Student: The target is a helix-turn-helix domain-containing protein from Morganellaceae.

Target sequence: MNIGRALDICLERRRMSKSELARLSTLSKSYLTRLTNNERVPNLETLEKICHALNVPLSIFIFLSSDNSEIENISQSLKDKMDGILQELLEEDDEIQLPK

Starting antibody Fv: VH: EVQLVESGGGLVQPGGSLRLSCAASGFTLSFYLMHWVRQAPGKGLEWVASIMAFFSSTSYADSVKGRFTISADTSKNTAYLQMNSLRAEDTAVYYCAREAGDYDSDDPDGDYILYWGQGTLVTVSS VL: DIQMTQSPSSLSASVGDRVTITCRASQSIDDELAWYQQKPGKAPKLLIYSASSLQSGVPSRFSGSRSGTDFTLTISSLQPEDFATYYCQQYYGKARTFGQGTKVEIK

Tutor: Every structure and every effect on binding here is a model's prediction, with no assay behind it.

Student: Numbering each chain sequentially, take heavy-chain P108D. The proline rests against target Leu27 and Tyr31, and its backbone hydrogen-bonds to Arg40. Is predicted binding increased, decreased or unchanged?

Tutor: Essentially unchanged. The aspartate gives up those contacts and instead touches and hydrogen-bonds to target Ser28, apparently an even trade. The starting design remains the template, the best so far.

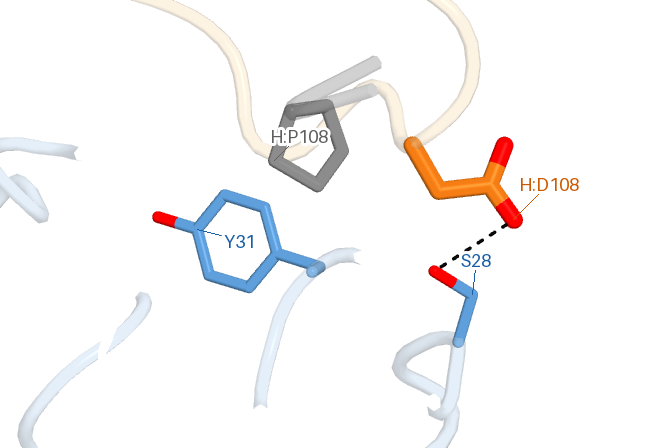
Heavy-chain P108D near target Ser28 and Tyr31, with the old binder overlaid on the new pose, the old side chain gray, the new one orange and target residues blue. Here and below, any dashes link polar atoms that lie close in one sampled model; the discussion ignores those that don't recur across predictions.

Student: Heavy-chain Gly110 only grazes target Arg40. True or false: the G110D variant is predicted to outperform the template.

Tutor: False, the two would roughly tie. The aspartate also just grazes Arg40 and forms no salt bridge. An opposite charge nearby is evidently not enough.

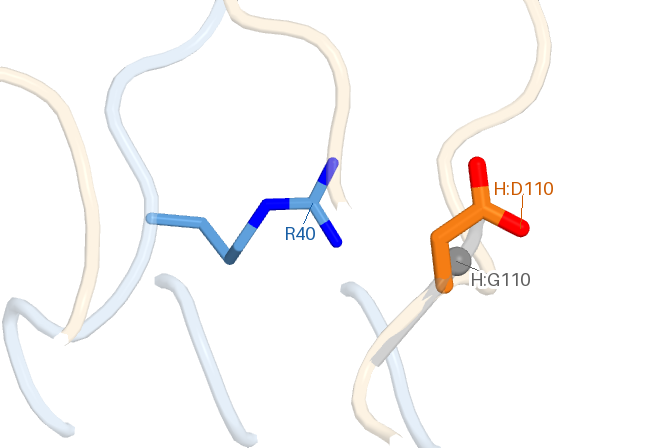
Heavy-chain G110D with target Arg40.

Student: Light-chain Tyr92 hydrogen-bonds through its backbone to target Arg34. Is binding lost with Y92L?

Tutor: No, it's predicted to be preserved. Leucine makes the same backbone bond, which probably explains why the ring is dispensable. With no gain, the tyrosine stays.

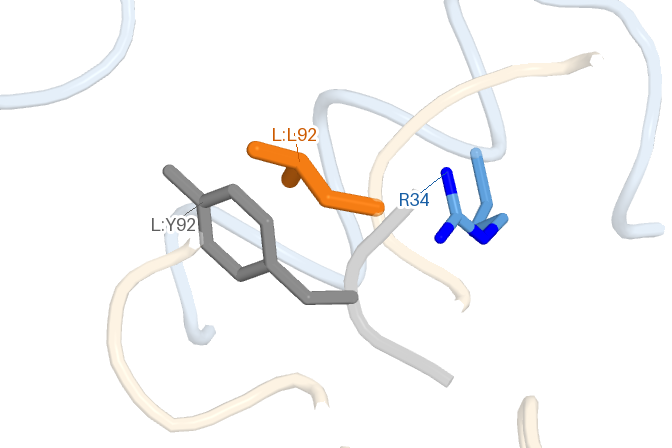
Light-chain Y92L with target Arg34.

Student: Heavy-chain Ser57 hydrogen-bonds to the backbone of target Asn37 and lies against Asn38. Does S57P leave affinity intact?

Tutor: No, predicted affinity drops. The variant cannot be placed reliably on the target, so its contacts are unknown. Proline lacks the hydroxyl and restricts the backbone, and either could matter.

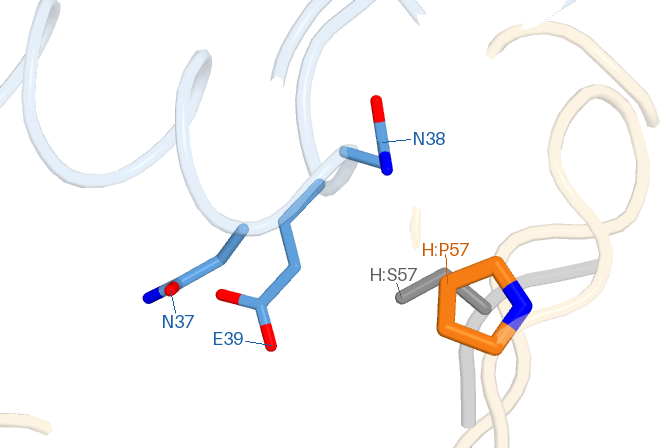
Heavy-chain S57P with target Asn37, Asn38 and Glu39.

Student: Light-chain Tyr91 makes a backbone hydrogen bond to target Arg34. How would you classify the effect of Y91R on binding?

Tutor: Increased, by prediction, and this variant becomes the template. The arginine keeps the backbone bond and adds a hydrogen bond to target Ser30, while heavy-chain Asp106 settles against target Leu27 and Tyr31. Those gains seem to outweigh some lost packing and the positive charge now close to Arg34.

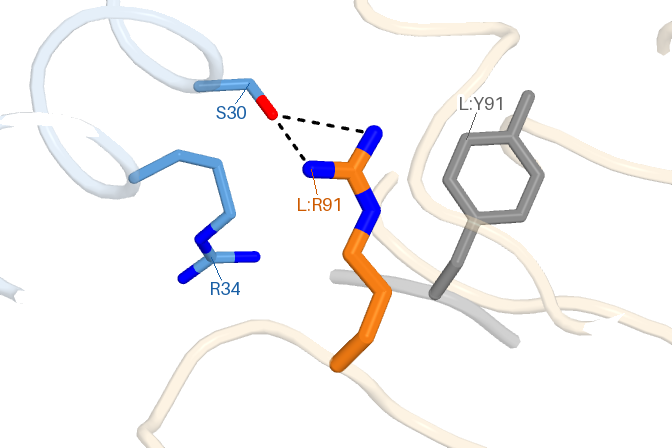
Light-chain Y91R with target Ser30 and Arg34.

Student: Heavy-chain Ser57 still bonds to the backbone of target Asn37. True or false: S57M would beat the new template.

Tutor: False, it is predicted to fall far short. Methionine touches target Asn38 but cannot replace the hydrogen bond, and heavy-chain Phe55 loses target Met1 and Ile3. A longer side chain may push this loop out of position.

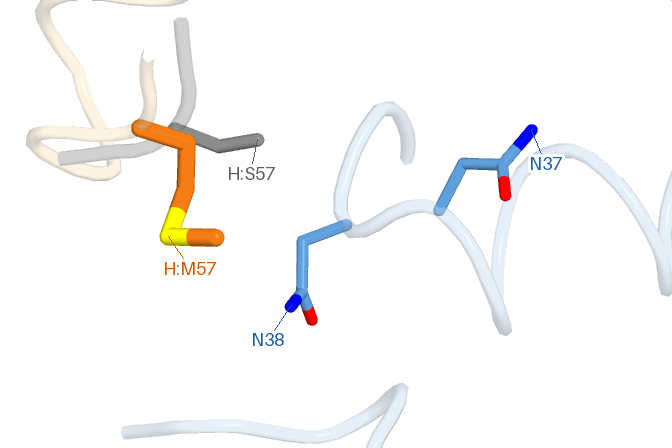
Heavy-chain S57M with target Asn37 and Asn38.

Student: And is binding lost with heavy-chain S57F, replacing that same hydrogen-bonding serine?

Tutor: Yes, predicted binding declines, though less steeply. The ring contacts target Asn2 and Asn38, but the bond to Asn37 goes, and heavy-chain Phe55 again leaves Met1 and Ile3. A small polar residue appears to suit this spot better than added hydrophobic surface.

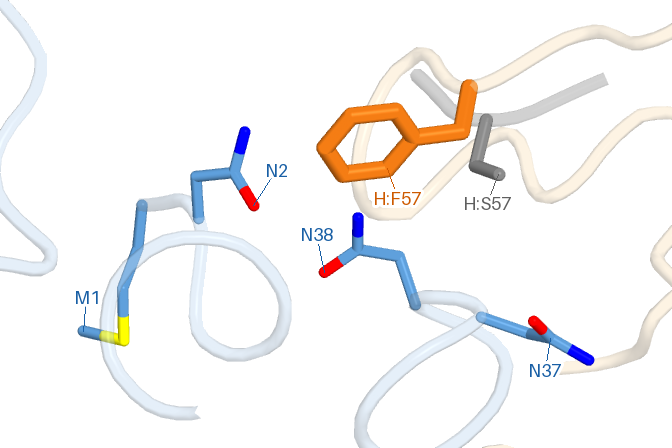
Heavy-chain S57F with target Met1, Asn2, Asn37 and Asn38.

Student: Next is heavy-chain M52N+F55L+P108D. Met52 lies against target Asn38 and Glu39, Phe55 against Met1, Ile3, Asn38 and Val41, and Pro108 now only brushes Ser28 and Ser30. Does affinity stay intact?

Tutor: No, computed affinity drops. Asn52 hydrogen-bonds to the backbone of target Asn38, Leu55 keeps the phenylalanine's partners, and Asp108 finds no lasting contact. Heavy-chain Asp106 loses its packing on target Leu27 and a salt bridge to Lys49. That may be the cost, but no single replacement can be blamed.

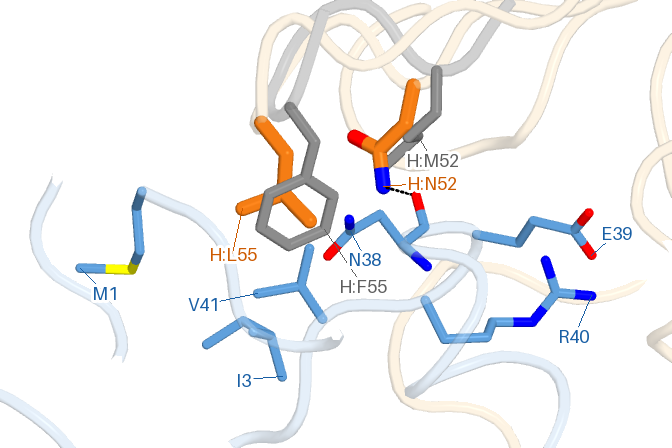
Heavy-chain F55L and M52N with target Met1, Ile3 and Asn38 through Val41.

Student: Consider heavy-chain F55L+Y103I+D104Y. Phe55 has those same partners, Tyr103 skims target Val41, and the backbone of Asp104 bonds to target Asn43. Increased, decreased or unchanged?

Tutor: Predicted binding is increased, and all three replacements enter the template. Leu55 contacts target Asn38, Glu39 and Val41. Ile103 fits against Arg40 and Val41, pairing backbone to backbone with Val41, which Tyr104 also touches. Heavy-chain Glu99 gains a salt bridge to target Arg40. Gathering nonpolar side chains around the valine plausibly helps, though the credit belongs to the set.

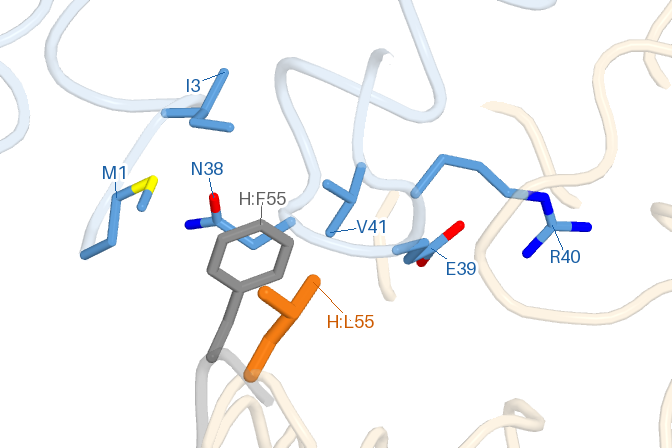
Heavy-chain F55L with target Met1, Ile3 and Asn38 through Val41.

Student: Now heavy-chain S57N+I103P with light-chain G93Q. Ser57 here lies against target Asn38, Ile103 holds Arg40 and Val41, and Gly93 brushes Asn37. True or false: this would outperform the template.

Tutor: False, it would underperform in the prediction. Asn57 and Gln93 contact much what their predecessors did, but Pro103 hardly reaches Arg40 or Val41, and the heavy-chain Glu99 salt bridge disappears. Proline has no amide hydrogen to donate, so it is a likely cause of the lost backbone pairing, although its effect isn't isolated.

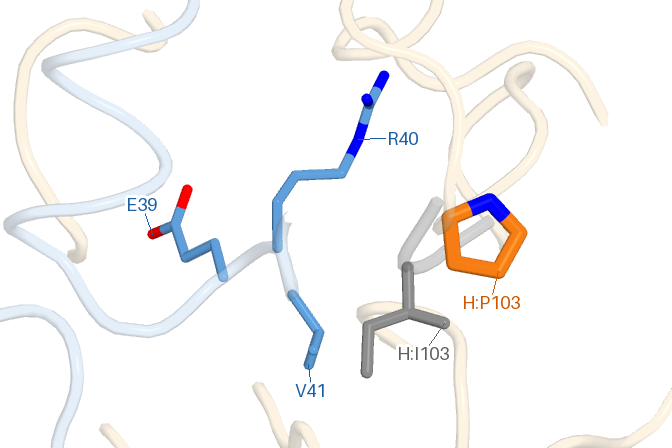
Heavy-chain I103P with target Glu39, Arg40 and Val41.

Student: The backbone of heavy-chain Ser105 hydrogen-bonds to target Arg40. Is binding lost with S105A?

Tutor: No, it's expected to be preserved. Alanine keeps that bond, suggesting the hydroxyl contributes little. The template stays as it is.

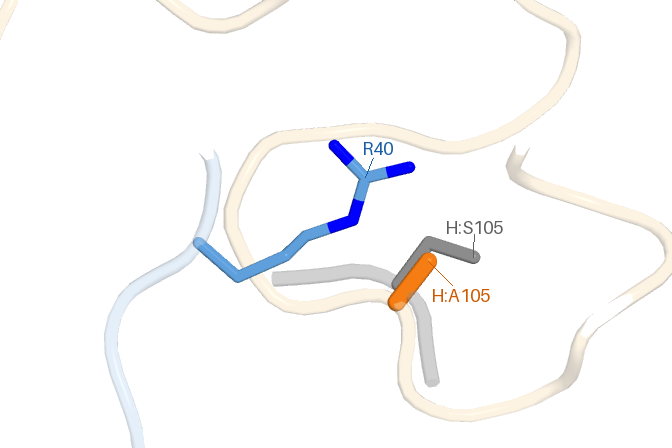
Heavy-chain S105A with target Arg40.

Student: Heavy-chain Met52 now makes only glancing contact with target Asn38 and Glu39. Does M52N alone leave affinity intact?

Tutor: Predicted affinity actually increases, so Asn52 joins the template. It hydrogen-bonds to the backbone of target Asn38, while heavy-chain Phe54 regains target Val41 and light-chain Glu32 bonds to target Ser30. A short amide seems to suit this exposed backbone better than a loosely placed methionine. The same replacement was in a losing combination earlier, so a group's result need not apply to each member.

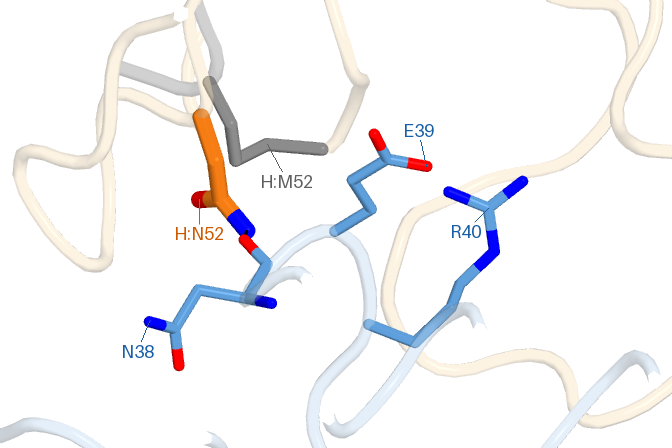
Heavy-chain M52N with target Asn38, Glu39 and Arg40.

Student: How would you classify heavy-chain N52Y, which replaces that asparagine bonded to target Asn38?

Tutor: Predicted binding is decreased. Tyrosine leans on target Glu39, but the bond to Asn38 goes, as do the contacts of heavy-chain Phe54 with target Val41 and Leu55 with Asn38. The ring is probably too bulky to let its neighbors sit close.

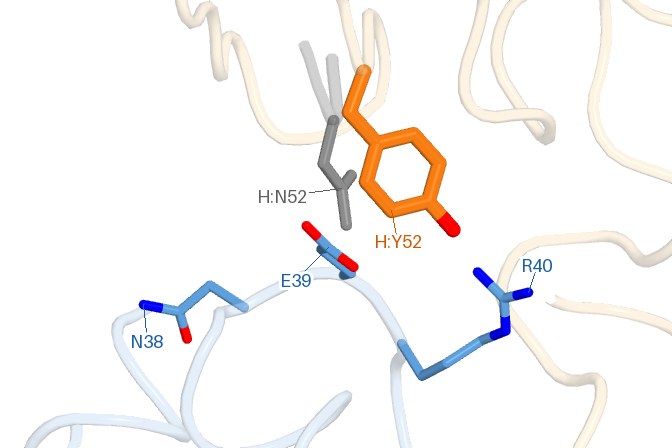
Heavy-chain N52Y with target Asn38, Glu39 and Arg40.

Student: Heavy-chain Asp111 rests on target Arg34 and forms a salt bridge with Arg40. True or false: D111V would outperform the template.

Tutor: False, they are predicted to be about level, and the aspartate stays. Valine scarcely reaches either arginine, yet losing the salt bridge has no evident cost. A new bond from the heavy-chain Gly110 backbone to Arg40 may compensate.

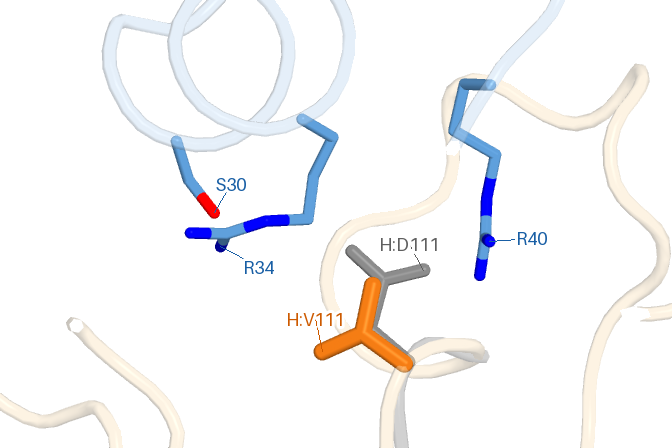
Heavy-chain D111V with target Ser30, Arg34 and Arg40.

Student: Take heavy-chain N52V+Y104S with light-chain R96P. Asn52 bonds to target Asn38, Tyr104 touches Val41, and Arg96 forms a salt bridge with Glu39 while sitting near Arg34. Is binding lost?

Tutor: No, modelled binding is roughly preserved, and the template stands. Val52 and Ser104 only skim the target, and Pro96 has no stable contact. However, heavy-chain Ser57 now bonds to the backbone of target Asn38, and the like-charge pairing of Arg96 with Arg34 is gone. These may offset the losses, but the effects can't be separated.

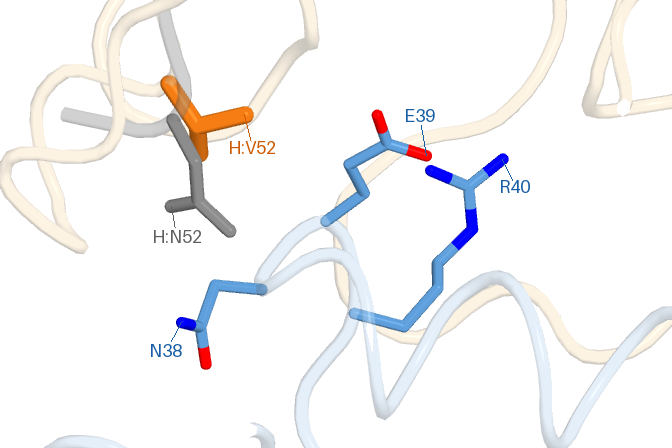
Heavy-chain N52V with target Asn38, Glu39 and Arg40.

Student: Heavy-chain Ile103 sits against target Arg40 and Val41 and pairs with the Val41 backbone. Does I103Y, restoring the original residue, leave affinity intact?

Tutor: No, predicted affinity drops sharply. Tyrosine keeps those contacts and even adds target Glu39, though light-chain Glu32 loses its bond to target Ser30. The contacts don't explain so large a fall. Perhaps the compact, branched isoleucine fits better or steadies the loop.

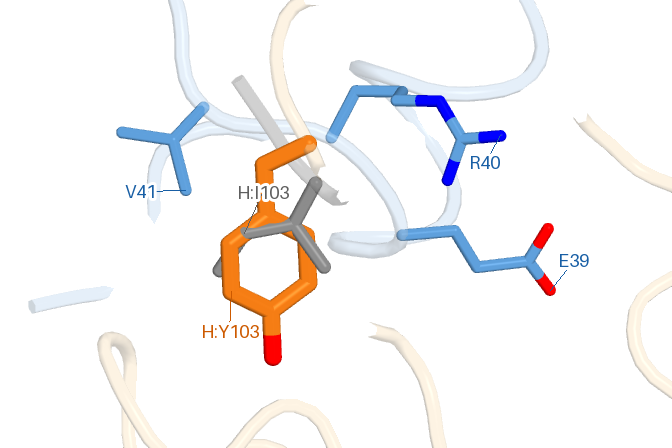
Heavy-chain I103Y with target Glu39, Arg40 and Val41.

Student: What about heavy-chain I103S+S105G+D109V? Ile103 holds target Arg40 and Val41, Ser105 now just brushes Tyr31 and Arg40, and Asp109 has no lasting contact. Increased, decreased or unchanged?

Tutor: Greatly decreased, by prediction. Ser103 keeps the backbone pairing but loses the packing, Gly105 and Val109 make no new contacts, and heavy-chain Asn52 loses its bond to target Asn38. This fits a need for nonpolar bulk at 103, although the other replacements could also disturb the loop.

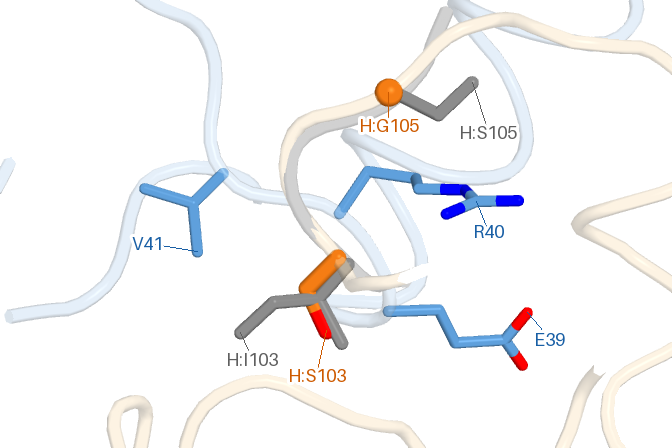
Heavy-chain I103S and S105G with target Glu39, Arg40 and Val41.

Student: Which design is best overall?

Tutor: The template carrying heavy-chain M52N+F55L+Y103I+D104Y and light-chain Y91R. It is predicted to bind far better than the start, with moderate confidence in the modelled interface.

Final sequence: VH: EVQLVESGGGLVQPGGSLRLSCAASGFTLSFYLMHWVRQAPGKGLEWVASINAFLSSTSYADSVKGRFTISADTSKNTAYLQMNSLRAEDTAVYYCAREAGDIYSDDPDGDYILYWGQGTLVTVSS VL: DIQMTQSPSSLSASVGDRVTITCRASQSIDDELAWYQQKPGKAPKLLIYSASSLQSGVPSRFSGSRSGTDFTLTISSLQPEDFATYYCQQRYGKARTFGQGTKVEIK

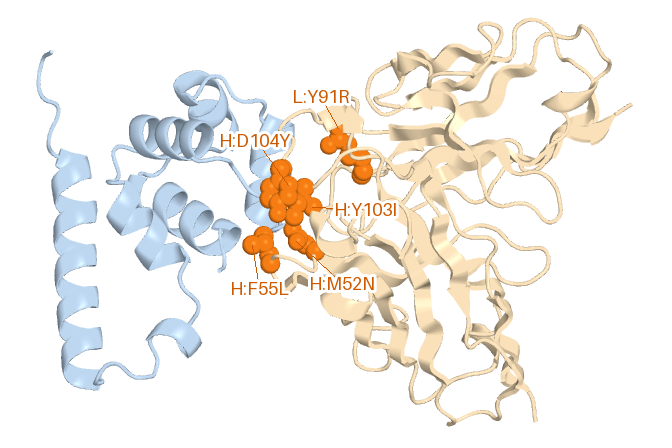
The whole final complex, with the target pale blue, the binder pale orange and side chains that differ from the start as orange spheres.

Student: So what does this target want from a binder?

Tutor: The predictions favor gripping the target loop from Asn38 to Val41 together with the neighboring helix bearing Ser30 and Arg34.

At the loop, they favor isoleucine at heavy-chain 103, which combines side-chain packing with backbone pairing to target Val41. Heavy-chain Phe54, Leu55 and Tyr104 also surround that valine, though their separate contributions are unknown. Small polar residues are preferred at heavy-chain 52 and 57, where asparagine and serine can reach the target's backbone around Asn37 and Asn38.

At the helix, they favor arginine at light-chain 91, hydrogen-bonding to target Ser30, with light-chain Glu32 alongside engaging Ser30 and Arg34. Heavy-chain Glu99 and Asp111 pair with target Arg40, although Asp111 appears replaceable, and another acid at heavy-chain 110 adds nothing. Light-chain 92 and heavy-chain 105, which make their hydrogen bonds through the backbone, tolerate the replacements tried singly.

The predictions argue against proline or large hydrophobic side chains at heavy-chain 57, and against tyrosine at heavy-chain 52 or 103. Proline and serine at 103 are also suspect, though seen only in combinations. At these positions, a side chain that fits appears to matter more than one that touches more of the target.